The target is the Halobacterial output domain-containing protein from Halapricum.

Target sequence: MSEDIEKHASGGDARPEGNFHEALQELLISAHENGIDVTGGWQIVPEGDTALAWDVEITQLARETTHQSPTTDRFPIDSILTAVASHEGVEKTELPPLQDSIDVESLETMFDDLADGQPGEVTFYYSGHRVTVYGDGRITVEG

Starting nanobody, numbered sequentially along the chain: DVQLQASGGGSVQAGGSLRLSCVASQNIFEKANSGWYRQVPGSQRERVALIKQHILAYAGSVEGRFTISRDNAKNSIYLQMNNLKPEDSAVYYCRATLGRDYWGQGTQVTVSS

Modelled complex:
Amino acid sequence: MSEDIEKHASGGDARPEGNFHEALQELLISAHENGIDVTGGWQIVPEGDTALAWDVEITQLARETTHQSPTTDRFPIDSILTAVASHEGVEKTELPPLQDSIDVESLETMFDDLADGQPGEVTFYYSGHRVTVYGDGRITVEG
Amino acid sequence: DVQLQASGGGSVQAGGSLRLSCVASQNIFEKANSGWYRQVPGSQRERVALIKQHILAYAGSVEGRFTISRDNAKNSIYLQMNNLKPEDSAVYYCRATLGRDYWGQGTQVTVSS
Repeated sequence: MSEDIEKHASGGDARPEGNFHEALQELLISAHENGIDVTGGWQIVPEGDTALAWDVEITQLARETTHQSPTTDRFPIDSILTAVASHEGVEKTELPPLQDSIDVESLETMFDDLADGQPGEVTFYYSGHRVTVYGDGRITVEG
Repeated sequence: DVQLQASGGGSVQAGGSLRLSCVASQNIFEKANSGWYRQVPGSQRERVALIKQHILAYAGSVEGRFTISRDNAKNSIYLQMNNLKPEDSAVYYCRATLGRDYWGQGTQVTVSS
């Protein structure tokens, strides 16, 4: 372990890689929550020490979120909102209203046509993501 | 009056592919509830795939194997059928609903093992 001579007392301690990763994660999440788009290039040049400088490139990874609806409701609107909010890392109340993105009545009707007990799927776009709702209650979010 | 013309059926071996087409005499598919249905003699007609605007829906029996699409410039919808199975054998009908129901005449798909 990094038992640096100036260890725990100084501000220049050597941080374990896990601590840096966790701090970076918290920073990225906090920036996202404050509406800051962190993607792209960032030049970090600390004041007073030009020997320490970094060029940081942040790229958002393409991810798929999977959610299992626990409800027996025919069309799981709340679970869709939960899955998309989780995918974006936000609260459900921060999402655009579903009805502004899609004709919810049509979506519910097409989902009901999946037949009783038979697995099926309905795919649509919401909040910039491709959302698929399966007849067995599985919900996937891509993009 | 709108007429729908379905085509592209035929005979294929299991695991094969076919592409069905449905051409409308007028621009109807952009706004209509549209899709493909199939019927085996003695059974009720079943839904296979539906499309409305950007919403796609598929029956569980064809999940992952069939893809519905629309080309508004050609007044057409399509059904790409991959990895066909003997139980997919049926007469396939296209449908469009916009104020009224319009049905194509059907096209036979036969899948042999």

All structures and binding changes here were computed, with each outcome reflecting how a structure prediction model scored the variant's interface rather than any measurement.

## Round 1: positions 51 and 56

Substituting I51->W and L56->I in the nanobody's CDR2 was predicted to weaken binding. I51 had only grazed the target's helical residue M110, while L56 had made a backbone-to-backbone hydrogen bond with T123 on a target strand. The variant could not be placed reliably, so neither tryptophan's bulk nor isoleucine's branching could be singled out. The starting design remained the template.

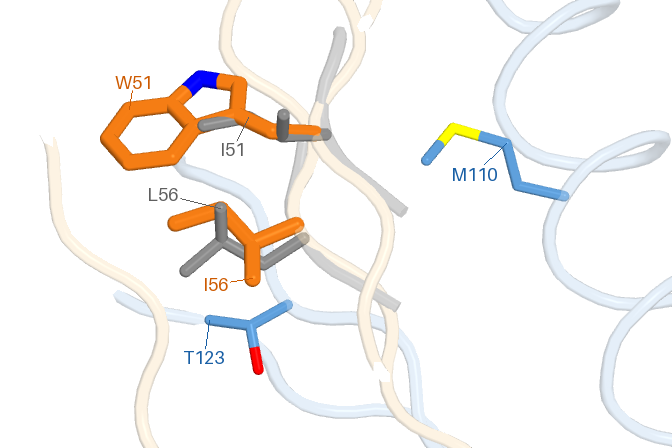
I51->W and L56->I near target M110 and T123, with old side chains gray, new ones orange and target residues blue. Each close-up shows one of several predicted models, with close polar atoms joined by dashes; some don't hold up in repeat predictions, and the text doesn't count them.

## Round 2: positions 56 and 57

The pair L56->F and A57->G was superior by the score and became the template. F56 kept the backbone bond to target T123. A57 had rested against target M110 and V122, whereas G57 only brushed that area.

Elsewhere, binder S61 gained a backbone hydrogen bond to target Q118, binder R47 lost its hydrogen bond to target D113 and its packing against L114, and binder H54 lost its packing against target I102. Removing a methyl group may have let CDR2 settle differently, but the two substitutions were not separated.

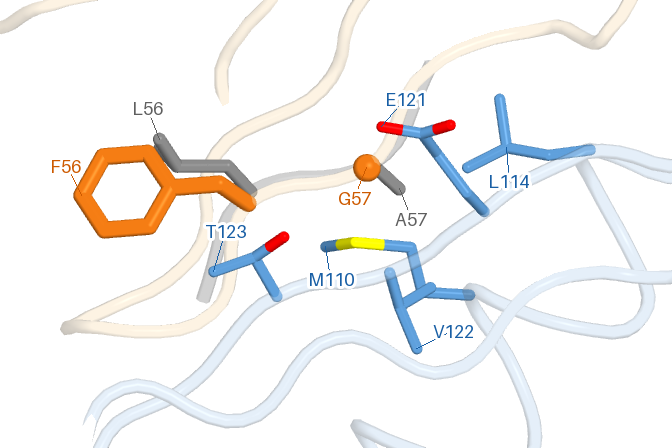
L56->F and A57->G beside target M110, L114 and E121 to T123.

## Round 3: position 58

Y58->R, also in CDR2, was predicted to weaken binding greatly. The tyrosine had lain against target E121 and shared a backbone hydrogen bond with it. Arginine would seem a natural partner for glutamate, yet the model found no convincing arrangement, and the contacts did not explain why. The template was kept.

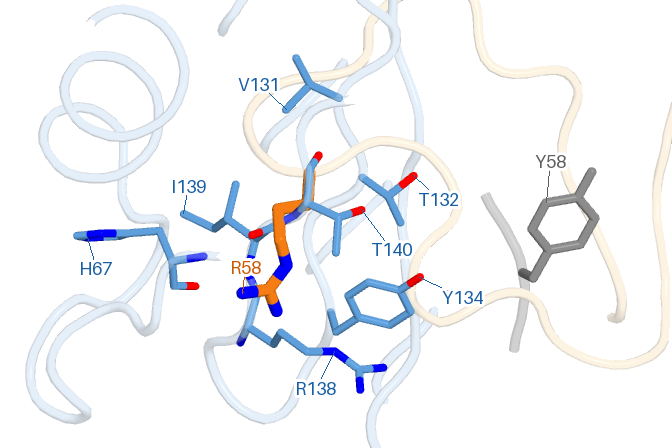
Y58->R, with the variant laid onto the earlier pose and target H67, V131, T132, Y134 and R138 to T140 drawn.

## Round 4: positions 56 and 57

By the score, F56->E with G57->A was inferior, and both were dropped. E56 preserved the backbone bond to target T123, and A57 packed against target M110, L114 and V122. Binder R47 and H54 recovered contacts, but binder L50 lost its packing against target M110, and the S61 bond to target Q118 disappeared.

This partly reversed the shifts of round 2, suggesting that the methyl group at 57 influenced how the loop sat. A new negative charge near an acidic target could also have contributed.

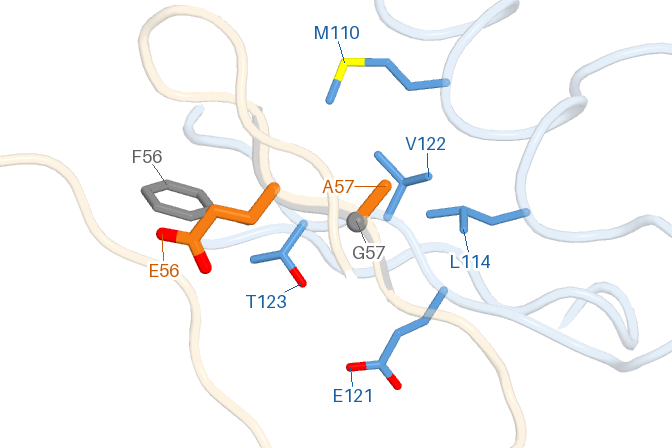
F56->E and G57->A with target M110, L114 and E121 to T123.

## Round 5: positions 52 and 57

Combining K52->N with G57->Y was predicted to weaken binding sharply. K52, in CDR2, had packed against and hydrogen-bonded to S106 on the target helix. No reliable pose emerged. Asparagine might have been too short to reach S106, or tyrosine too large for the glycine's place between the target's helix and strand. Neither was retained.

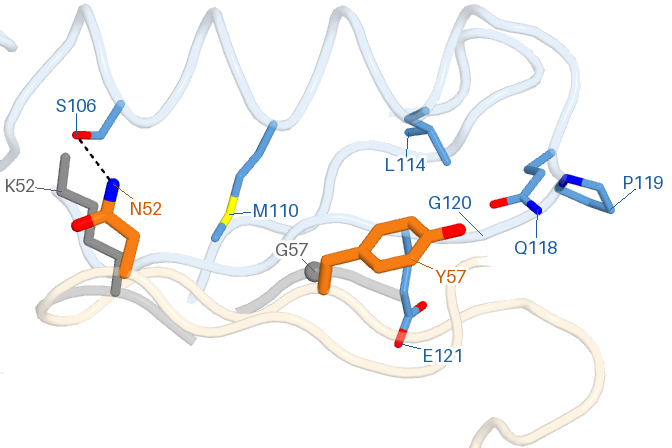
K52->N and G57->Y with target S106, M110, L114 and Q118 to E121.

## Round 6: positions 54 and 56

H54->Y together with F56->G proved far inferior by the score, leaving the template unchanged. H54, in CDR2, had lightly touched target T123, F124 and Y125, and F56 had supplied the backbone bond to T123. The variant's placement was uncertain. Glycine can make that bond, but a second consecutive glycine may have left the segment too flexible; a larger ring at 54 was another possible cause.

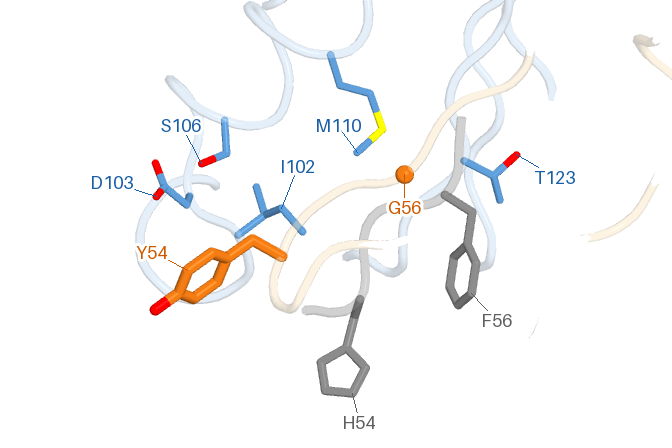
H54->Y and F56->G laid onto the earlier pose, with target I102, D103, S106, M110 and T123.

## Round 7: positions 54 and 58

H54->N and Y58->R were together predicted to strengthen binding, and both entered the template. R58 kept tyrosine's backbone bond and packing with target E121 and added a salt bridge to it. N54, like the histidine, made only glancing contacts, now with target I102, T123 and F124.

This variant differed from that of round 3 only at 54, so asparagine there was what made arginine acceptable in the model. Its sparse contacts did not reveal how. The effect of a substitution can thus depend on a residue that hardly meets the target.

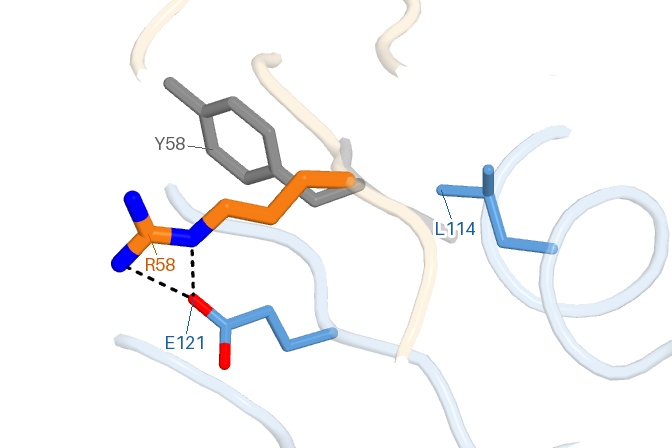
Y58->R with target L114 and E121.

## Round 8: positions 55 and 57

The substitutions I55->M and G57->L were far inferior by the score and were discarded. I55, in CDR2, had nestled against target I102, S106, L107 and M110, a mostly hydrophobic patch. The variant had no dependable pose. Flexible methionine may have fitted that patch less well, or leucine may have crowded position 57, as was suspected of tyrosine.

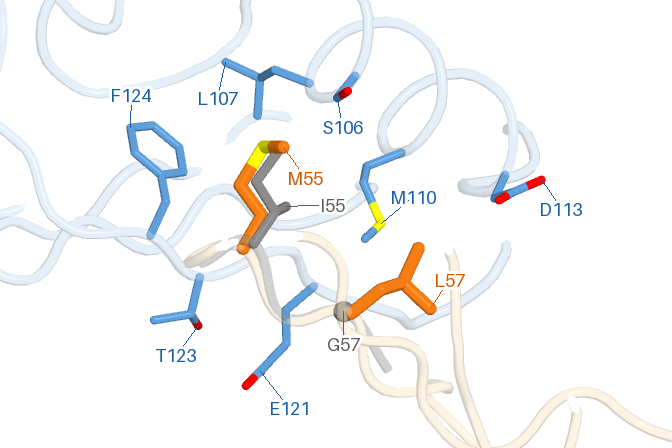
I55->M and G57->L with target S106, L107, M110, D113, E121, T123 and F124.

## Round 9: positions 56 and 58

With F56->L and R58->H, predicted binding was essentially unchanged, and the template stood. L56 kept the backbone bond to target T123 and also packed against it. H58 retained the backbone bond and packing with target E121 but lacked the salt bridge.

Either the two changes offset each other or neither mattered much. The salt bridge was dispensable in this combination, while the backbone pairing persisted through both replacements.

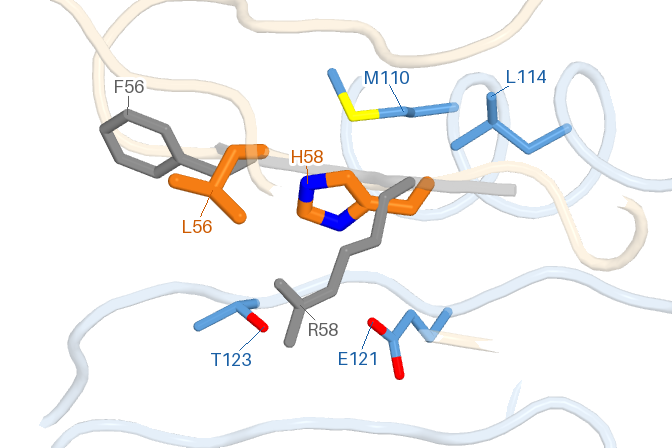
F56->L and R58->H with target M110, L114, E121 and T123.

## Round 10: positions 52 and 58

A large predicted weakening of binding followed K52->R and R58->P, so neither was kept. K52 had hydrogen-bonded to target S106, and R58 had engaged target E121 through both backbone and side chain. The model could not dock the variant with confidence. Proline has no amide hydrogen and restricts the backbone, so it plausibly disrupted pairing with the target strand, although the bulkier arginine at 52 could not be ruled out.

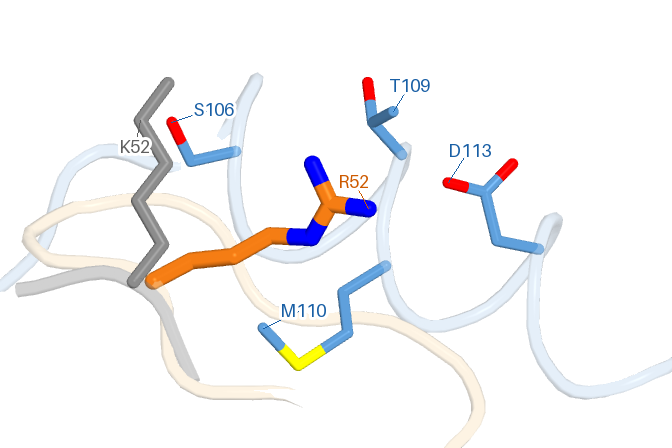
K52->R laid onto the earlier pose, with target S106, T109, M110 and D113.

## Round 11: position 57

G57->D alone was far inferior by the score, and glycine stayed. G57 had sat close to target M110, L114, E121 and V122, and with aspartate no trustworthy pose was found. A carboxylate there would probably be crowded among hydrophobic side chains and close to another negative charge. As a single substitution, this gave the clearest evidence that position 57 was sensitive.

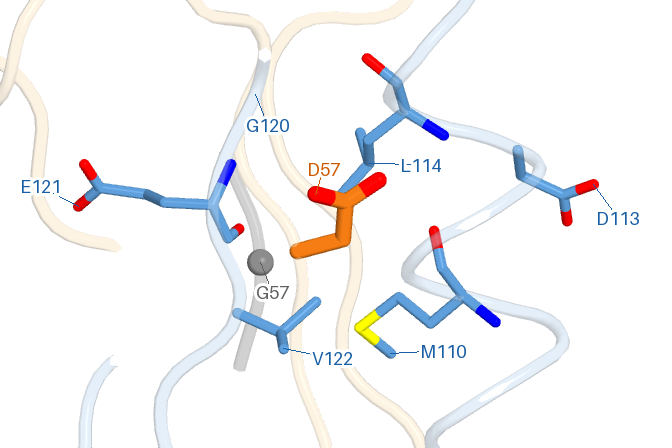
G57->D laid onto the earlier pose, with target M110, D113, L114 and G120 to V122.

## Round 12: position 50

The conservative CDR2 substitution L50->I was predicted to weaken binding and was not adopted. Both residues packed against M110 and L114 on the target helix, so the contacts alone did not account for the difference. Isoleucine branches closer to the backbone and may have matched that surface less well.

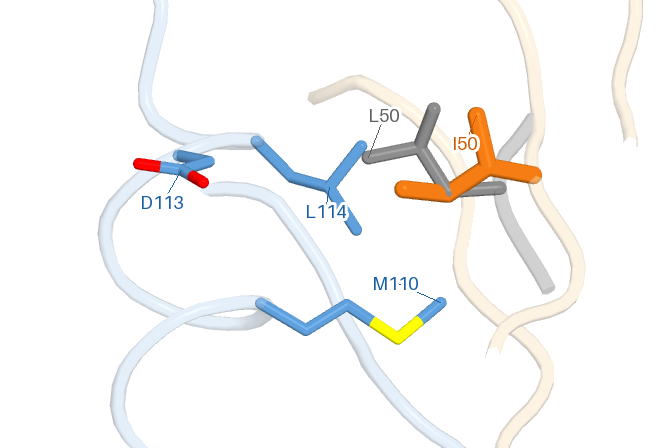
L50->I with target M110, D113 and L114.

## Round 13: position 33

N33->Y, in CDR1, was predicted to strengthen binding greatly and gave a new template. The asparagine had made no consistent contact with the target. Tyrosine reached the target helix, packing against T109 and M110 and hydrogen-bonding to D113. Its ring and hydroxyl seemed well suited to a surface offering nonpolar atoms beside a carboxylate.

The gain came despite binder K52 losing its packing against target S106 and binder G60 losing its backbone bond to target P119.

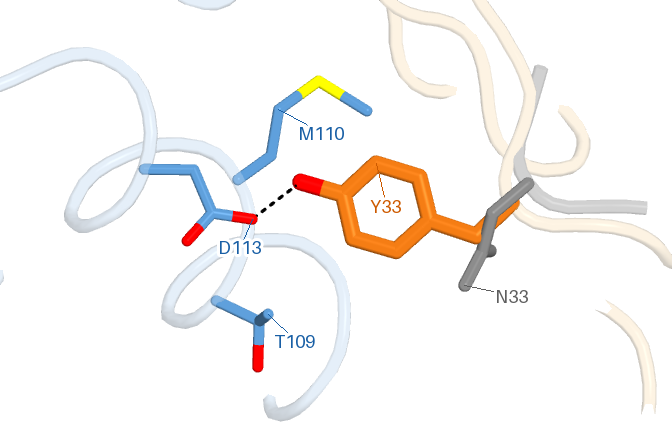
N33->Y with target T109, M110 and D113.

## Round 14: positions 33 and 50

Y33->G paired with L50->F scored as far inferior, and the template was retained. G33 gave up the tyrosine's contacts with target T109, M110 and D113. F50 still packed against target M110 and L114 and also reached V122, but binder R47 lost its hydrogen bond to the backbone of target D113, which the template had by then recovered. Losing the tyrosine probably explained much of the decline, though phenylalanine may have added to it.

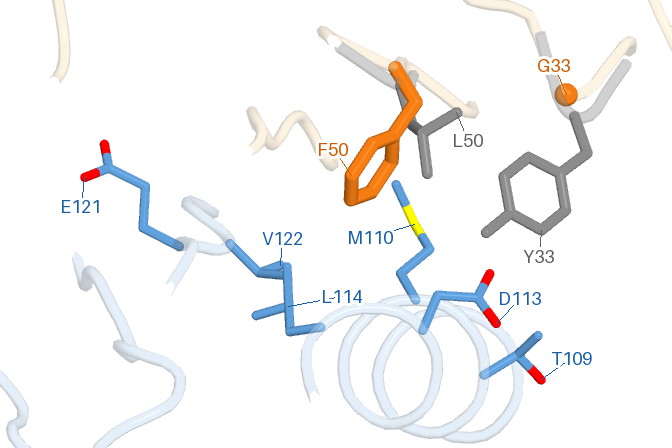
Y33->G and L50->F with target T109, M110, D113, L114, E121 and V122.

## Round 15: position 33

Y33->S was inferior by the score, so tyrosine remained. Serine made no lasting contact with the target, and renewed packing of binder K52 against target S106 did not compensate. A hydroxyl alone was apparently insufficient without a ring to cover the helix and carry it to target D113.

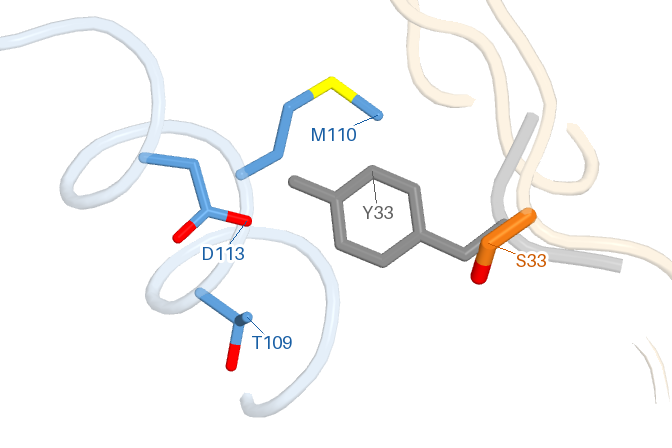
Y33->S with target T109, M110 and D113.

## What the predictions favor

The best design was the round 13 template, carrying N33->Y, H54->N, L56->F, A57->G and Y58->R. It was far superior to the start by the score, and its interface was modelled with confidence.

Final sequence: DVQLQASGGGSVQAGGSLRLSCVASQNIFEKAYSGWYRQVPGSQRERVALIKQNIFGRAGSVEGRFTISRDNAKNSIYLQMNNLKPEDSAVYYCRATLGRDYWGQGTQVTVSS

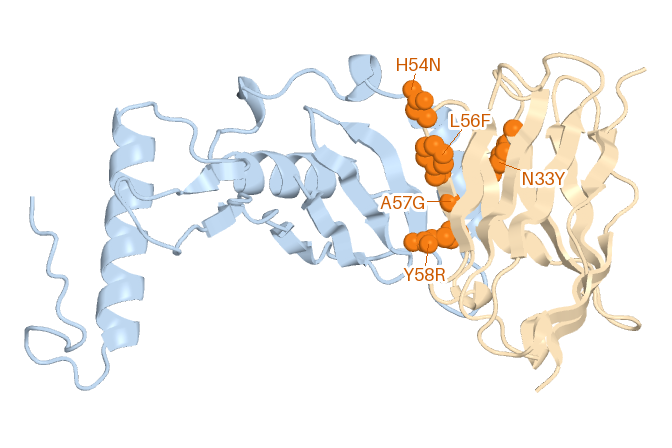
The final complex, with the target pale blue, the binder pale orange and side chains differing from the start as orange spheres.

The predictions favored a binder that gripped the target helix around M110 while pairing backbones with the neighboring strand. On the helix, they favored tyrosine at binder position 33, to cover T109 and M110 and bond to D113, and leucine at 50 against M110 and L114. Binder I55 covered the hydrophobic patch around target L107, K52 bonded to target S106, and framework R47 to the backbone of target D113, though none of these three was varied alone.

Along the strand, they favored backbone bonds from binder 56 and 58 to target T123 and E121. Phenylalanine with arginine did about as well as leucine with histidine, both alongside N54, and arginine was poorly tolerated with H54. Between them, glycine was preferred at 57.

The clearest things to avoid were aspartate at 57, isoleucine at 50 and a small residue at 33. Bulk at 51 or 57, glycine or glutamate at 56 and proline at 58 also appeared unfavorable, although each was tested only alongside another substitution.